Biochemist: The target is a LexA repressor DNA-binding domain-containing protein from a Chloroflexota bacterium.

Target sequence: MPAESKHSDSRQRRYDRLAVLDYIDTYIQTHQYSPSQRIIYRALKMSAPSVAHNALHALERQGLLTIKPMPRGWPTVLEITPLGVERLRQWRAEQEATSDEATQ

Starting minibinder: SSEDEDDADLFFFLNNGDGYGSEEQLERLIRRAKRPLERMERSGKSSEQSIDGVRILIRQLEIILRDKKEKRAS

The predicted pose of the binder on its target:
């Protein structure tokens, strides 16, 4: 029963970033183009566009996402890396397992 | 020119909105984006990541245009 007592902030921050990646993946699959930072920030109810900006760059630093450099004034182009796809699959499985535990 | 201003408005809309534009506007944007892509490929001054980003954008716009045409025809 020790799993109930986990209160790590690092787990919370990891969840938030992968939730962003999950939204981006779903958006691209639905729309077939990348969401802008503004779309992300509004959809995920973030406090400011800079929160979305920082999340995207954090995902890129982890190798989960690529932010393509674009000419000035052009739309943002995002690509989820193979590592990002694998991490997202693991994260989604973890969400299902946690939900199953809570349903007891 | 007014074409450049129209294209800037369309890029803003795609970046911040639902990705809507008329079929004519999308055709113009795709055609206009191919010119800088050709220059970037030819010049050798642009990074491969930038060139790839522009290629991906053009493909995305072509998919959007195709989907609009299919919905119109149905």
């Amino acid at each position: 029963m020790p799993a109930e007592s986990k209160h790590s902030d690092s787990r919370q921050r990891r969840y938030d970033r992968l939730a962003v990646l999950d939204y981006i993946d779903t958006y691209i699959q639905t729309h077939q183009y990348s969401p802008s930072q503004r779309i992300i920030y509004r959809a995920l109810k973030m406090s400011a566009p800079s929160v979305a900006h920082n999340a995207l760059h954090a995902l890129e630093r982890q190798g989960l996402l690529t932010i393509k450099p674009m000419p000035r004034g052009w739309p943002t182009v995002l690509e989820i890396t193979p590592l990002g796809v694998e991490r997202l699959r693991q994260w989604r499985a973890e969400q299902e397992a946690t939900s199953d535990e809570a349903t007891q | 020119s007014s074409e450049d201003e129209d294209d800037a408005d369309l890029f803003f809309f795609l970046n911040n909105g639902d990705g809507y534009g008329s079929e004519e506007q999308l055709e113009r944007l795709i055609r206009r984006a191919k010119r800088p892509l050709e220059r970037m490929e030819r010049s050798g001054k642009s990074s491969e990541q930038s060139i790839d980003g522009v290629r991906i954008l053009i493909r995305q716009l072509e998919i959007i245009l195709r989907d609009k045409k299919e919905k119109r025809a149905s």

Structural biologist: All structures and binding outcomes here are predictions, with no measurements behind them.

Biochemist: The binder's G53, in helix 3, grazes the target's K68, M70 and V77. Would G53L be predicted to bind less well than the starting design?

Structural biologist: Yes, far less well. No reliable binding pose emerges, probably because leucine needs room that the interface lacks.

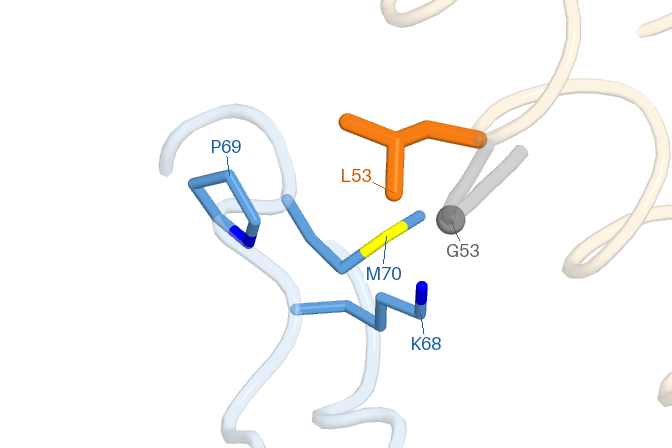
G53L near the target's K68, P69 and M70, with the old residue gray, the new one orange and target residues blue. Each close-up shows one of several predicted models, with close polar atoms joined by dashes; only those that persist from model to model count as bonds in the text.

Biochemist: The binder's I63 just brushes the target's Q32. In what direction, if any, would I63S move predicted binding?

Structural biologist: Upward, making this the running best. Serine hydrogen-bonds to Q32, and the binder's I64 trades the target's Y33 for Q32. A small polar group plausibly suits the glutamine's amide better.

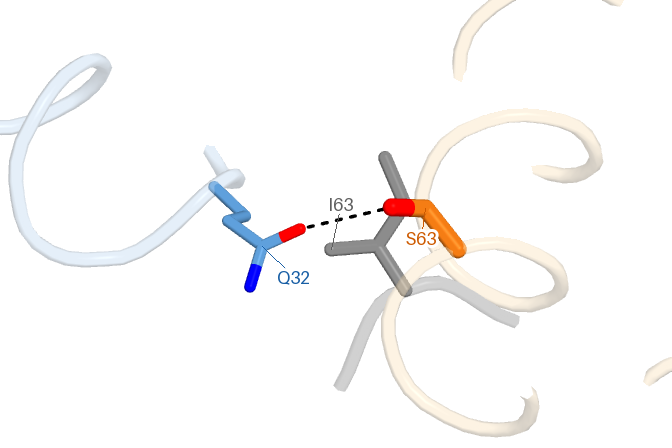
I63S beside the target's Q32.

Biochemist: The binder's I64 now rests against the target's Q32. Does I64Y weaken or strengthen the modelled association?

Structural biologist: It strengthens it, and is carried forward. Tyrosine contacts both Q32 and Y33, while the binder's L57 gains the target's V77. The broad ring seems to cover more of this loop.

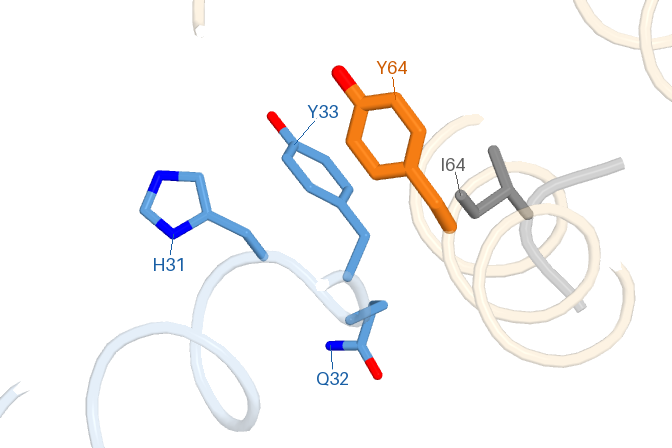
I64Y with the target's H31, Q32 and Y33.

Biochemist: Back at the binder's G53, lightly touching the target's K68, M70 and V77, would G53S be expected to bind less well than the running best?

Structural biologist: Yes, much less well. Serine meets M70 and hydrogen-bonds to the target's P69 backbone, but the binder's S50 loses its own bond there. Even a small side chain may disturb the fit.

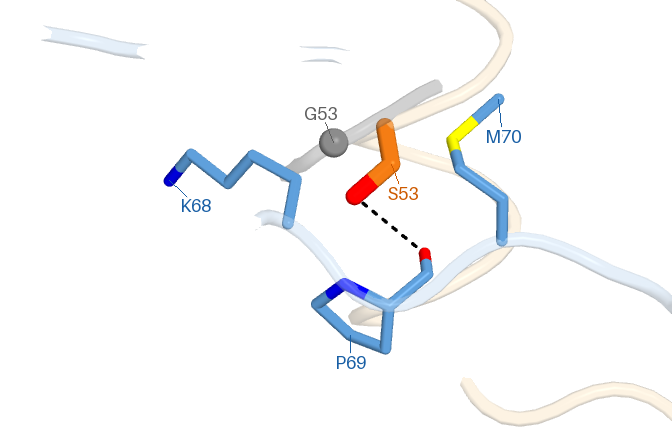
G53S near the target's K68, P69 and M70.

Biochemist: The binder's S63 lies against the target's Q32. Which way would S63N move computed binding?

Structural biologist: It stays about level, so we keep serine. Asparagine also touches Q32, and the binder's I56 gains the target's K68. Either small polar residue apparently serves.

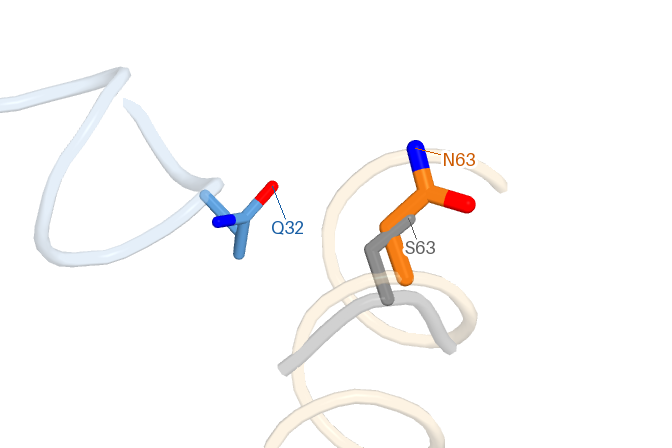
S63N beside the target's Q32.

Biochemist: The binder's E5, in helix 1, has no steady target contact. Does E5K weaken or strengthen the predicted association?

Structural biologist: It weakens it greatly. Lysine makes no steady contact either, so contacts don't explain this. The charge reversal might be unfavorable near an arginine-rich target.

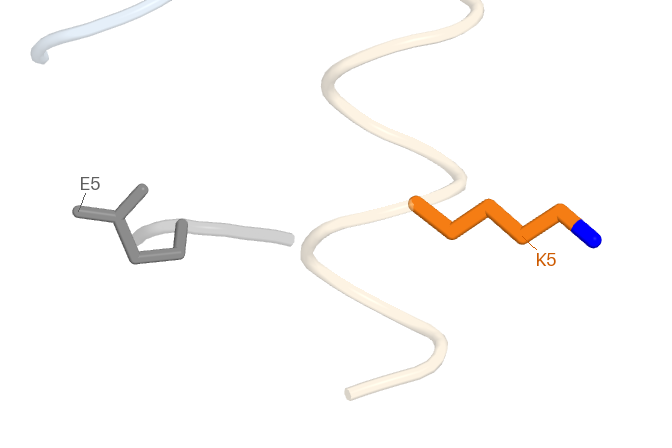
E5K, with the old binder laid onto the new pose and no target residue close enough to draw.

Biochemist: In helix 2, the binder's M40 touches the target's P71. Would M40F be predicted to bind less well?

Structural biologist: Yes, by a wide margin. Phenylalanine finds no lasting target contact, and the binder's S50 loses its bond to the target's P69 backbone. A rigid ring may not fit where flexible methionine does.

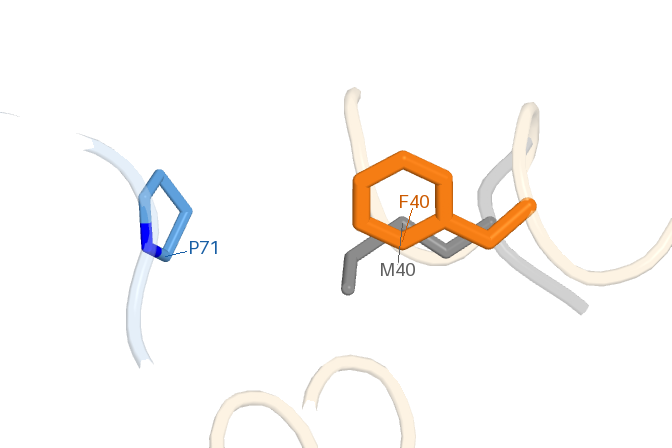
M40F near the target's P71.

Biochemist: The binder's loop residue D18 skims the target's Y33. In what direction would D18I move modelled binding?

Structural biologist: Downward. Isoleucine has no steady contact, and the binder's Y20 leaves Y33 while its L14 arrives there. Aspartate may help shape the loop that positions Y20.

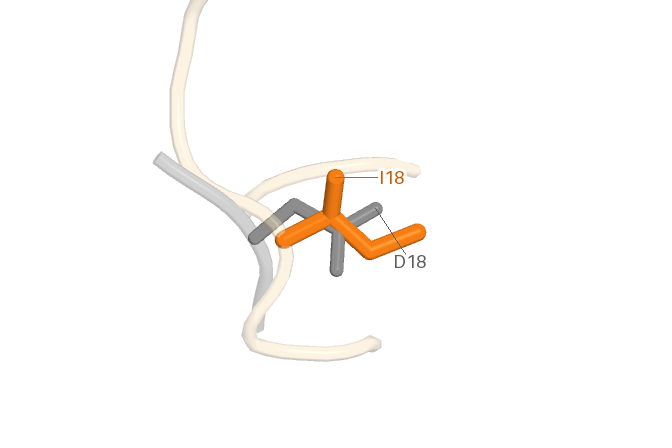
D18I, with no target residue close enough to draw.

Biochemist: The binder's D7 has only a glancing contact with the target's W74. Does D7N weaken or strengthen the computed association?

Structural biologist: It weakens it sharply. Asparagine grazes W74 just as lightly, and the binder's L14 gains the target's Y33. Those contacts don't account for the drop.

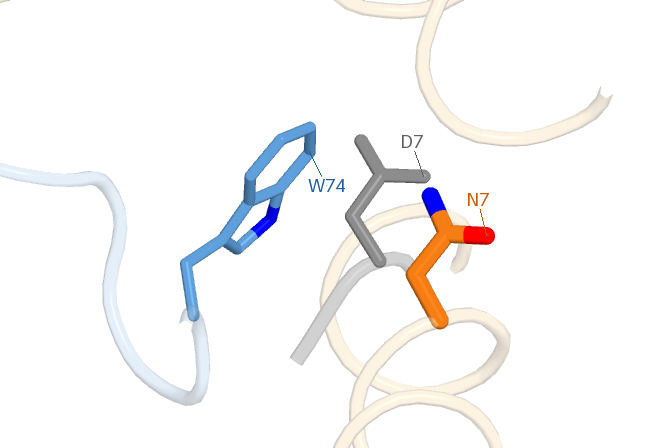
D7N near the target's W74, with the old binder laid onto the new pose.

Biochemist: The binder's Q49 sits against the target's P69. Would Q49A be expected to bind less well?

Structural biologist: No, about as well, and the running best stands. Alanine still reaches P69, suggesting that glutamine's amide adds little.

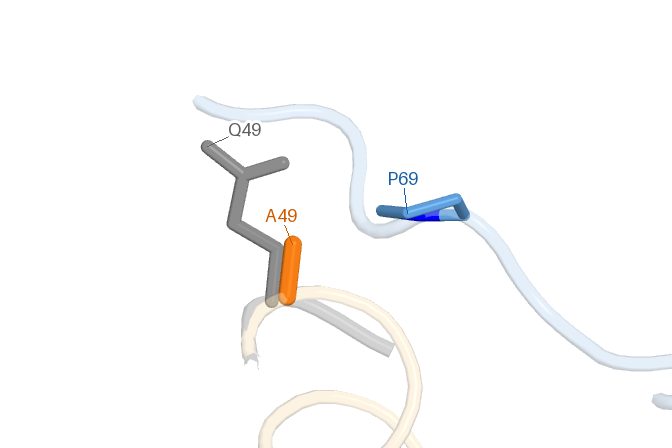
Q49A beside the target's P69.

Biochemist: The binder's F13 and L14 lack steady target contacts, while its S50 touches the target's P69 and hydrogen-bonds to that backbone. Where would F13L/L14Y/S50T move predicted binding?

Structural biologist: Upward, and all three mutations are kept. L13 and Y14 make no steady contact. T50 loses the hydrogen bond but nestles against P69, M70 and P71, and the binder's I56 gains the target's K68. Threonine's methyl may suit that nonpolar stretch, though no single mutation can be credited.

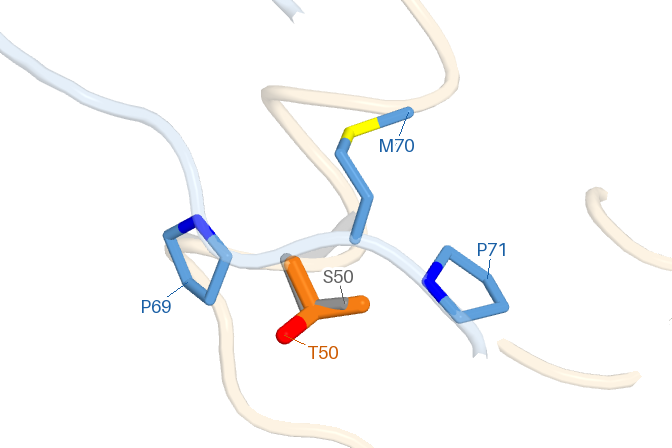
S50T with the target's P69, M70 and P71.

Biochemist: In this design, the binder's D7 makes a backbone hydrogen bond to the target's W74. Does D7M weaken or strengthen the modelled association?

Structural biologist: It strengthens it, giving a new running best. Methionine lies against W74, and the binder's Y14 now touches the target's Y33 and hydrogen-bonds to the backbone of S34 and S36. The binder's L10 and M40 lose W74 and P71, respectively. Since asparagine fares badly, the gain likely reflects nonpolar contact with the indole rather than simply removing charge.

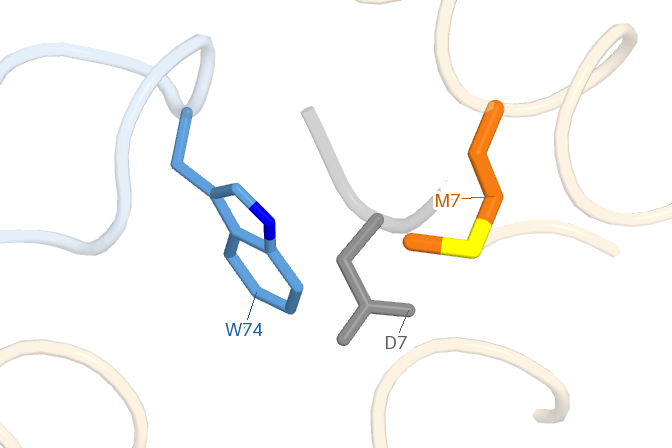
D7M against the target's W74, with the old binder laid onto the new pose.

Biochemist: The binder's N15 makes a backbone hydrogen bond to the target's S36, its Y64 covers Q32 and Y33, and its D67 brushes T30 and Q32. Would N15D/Y64I/D67R be predicted to bind less well?

Structural biologist: Yes, far less well. D15 forms a salt bridge with the target's R38, but the binder's N16 loses its hydrogen bond there. I64 keeps only Y33, and R67 touches Q32. The new bridge apparently cannot offset the losses, though this variant alone cannot assign blame.

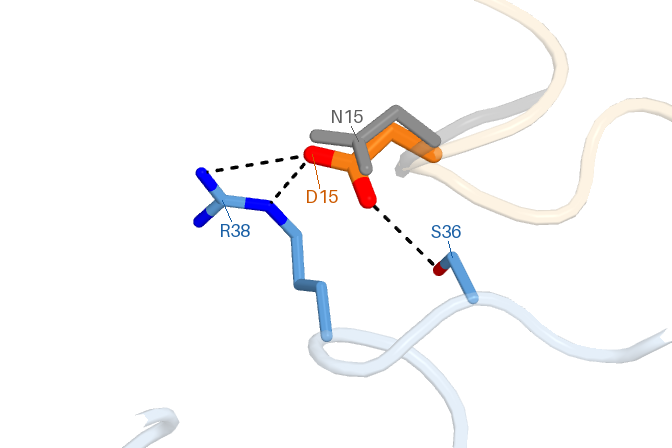
N15D with the target's S36 and R38.

Biochemist: The binder's G53 still grazes the target's K68, M70 and V77. With T50 now nearby, which way would G53S move computed binding?

Structural biologist: Steeply downward. Serine again bonds to the target's P69 backbone, while the binder's I56 loses K68, and new contacts with the target's H31 and Y33 don't compensate. Crowding would explain both serine results and the leucine one.

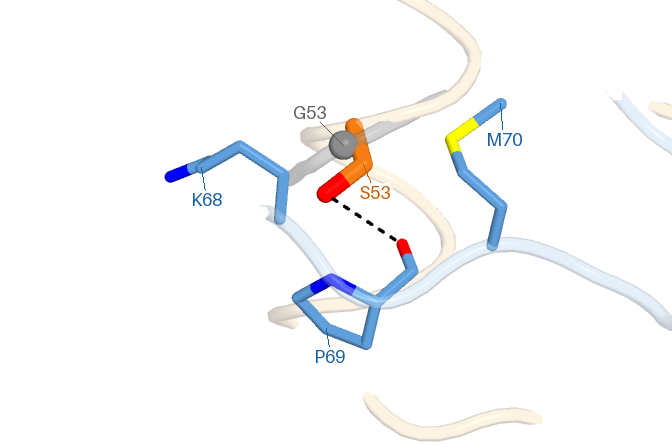
G53S in the T50 design, near the target's K68, P69 and M70.

Biochemist: The binder's F11 rests on the target's W74 and P75, its D52 forms a salt bridge with K68, and its G53 skims K68, M70 and V77. Does F11I/D52T/G53A weaken or strengthen the predicted association?

Structural biologist: It weakens it severely, leaving no trustworthy pose. Losing the ring, the charge or the glycine could each contribute.

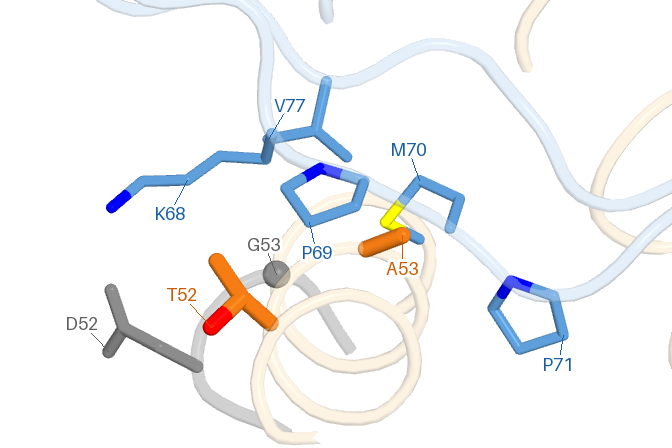
G53A and D52T near the target's K68, P69, M70, P71 and V77, with the variant laid onto the earlier design's pose.

Biochemist: The binder's Y64 spans the target's Q32 and Y33. Would Y64I alone be expected to bind less well?

Structural biologist: Yes, much less well. Isoleucine retains only Y33, and the binder's T50, I56 and L57 lose the target's M70, K68 and V77, respectively. The ring may help seat all of helix 3, and its loss could suffice to explain the drop with N15D/Y64I/D67R.

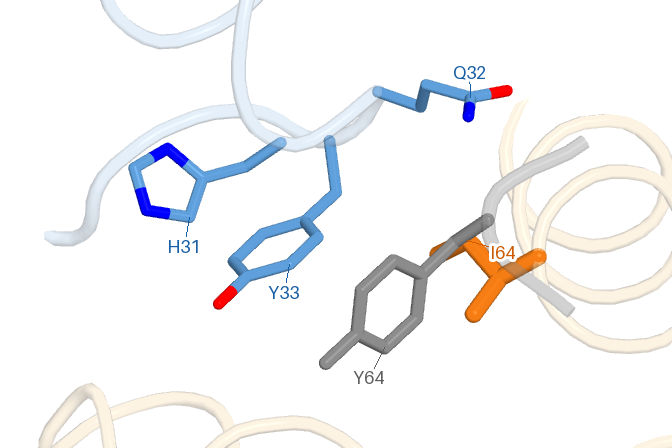
Y64I with the target's H31, Q32 and Y33.

Biochemist: The binder's Y20 touches the target's Y33 and P75, its A33 touches W74, and its Q60 touches Q32 and Y33. In what direction would Y20W/A33Y/Q60A move modelled binding?

Structural biologist: Far downward, and the pose shifts. W20 has no steady contact, the new tyrosine still meets W74, and A60 keeps only the target's Y33. The binder's M7 and F11 both lose W74. Added bulk may displace them, but the mutations aren't separated.

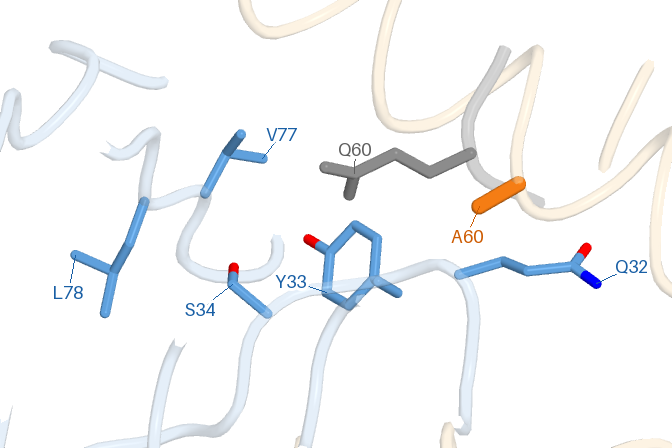
Q60A with the target's Q32, Y33, S34, V77 and L78.

Biochemist: The binder's F11 lies against the target's W74 and P75. Does F11V weaken or strengthen the computed association?

Structural biologist: It weakens it. Valine keeps P75 but loses W74, probably being too short to reach the indole. The binder's T50 also loses the target's M70, while gaining a bond to the P69 backbone.

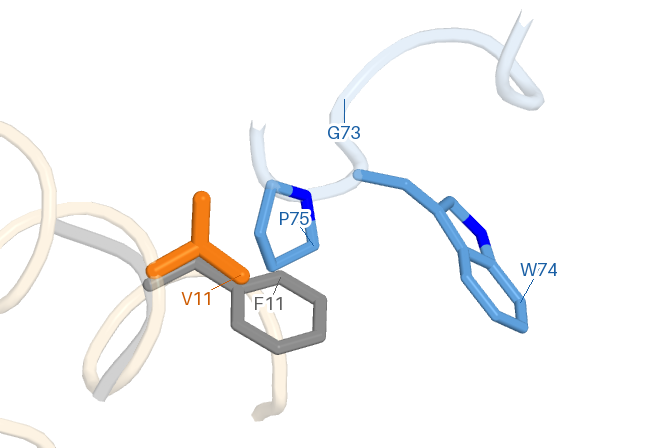
F11V with the target's G73, W74 and P75.

Biochemist: Which design is best overall?

Structural biologist: The one carrying D7M/F13L/L14Y/S50T/I63S/I64Y, which has a confidently modelled interface and is predicted to bind far better than the start.

Final sequence: SSEDEDMADLFFLYNNGDGYGSEEQLERLIRRAKRPLERMERSGKSSEQTIDGVRILIRQLESYLRDKKEKRAS

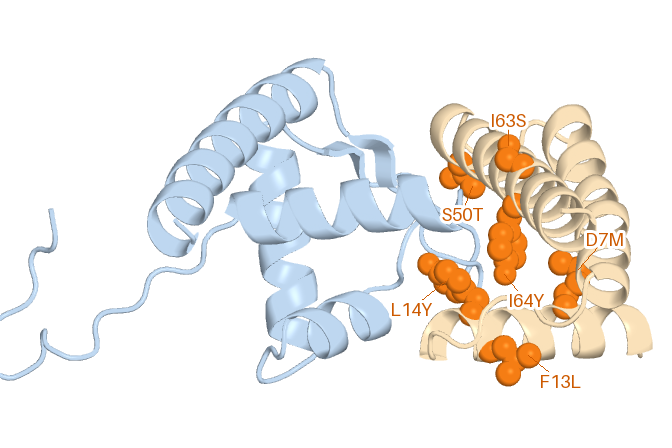
The final complex, with the target pale blue, the binder pale orange and side chains that differ from the start as orange spheres.

Biochemist: What does this target want from a binder?

Structural biologist: The predictions favor nonpolar cover around the target's W74 and P75, supplied by the binder's M7, F11, A33, P36, V54 and L57. Methionine at 7 and phenylalanine at 11 outperform the alternatives tried.

Along the target's K68 to P71, they favor glycine at binder position 53, apparently to let helix 3 sit close. T50 packs alongside and D52 pairs with K68, though neither is tested alone. Position 49 tolerates alanine.

At the target's Q32 and Y33, they favor tyrosine at binder position 64 and a small polar residue at 63, supported by Y20 and Q60. The binder's Y14, N15 and N16 add hydrogen bonds around the target's S34, S36 and R38.

They disfavor adding a side chain at binder position 53, shrinking the rings at 11 or 64, and the mutations E5K, D7N, D18I and M40F. An extra hydrogen bond or salt bridge is no assurance of better predicted binding when the surrounding fit suffers.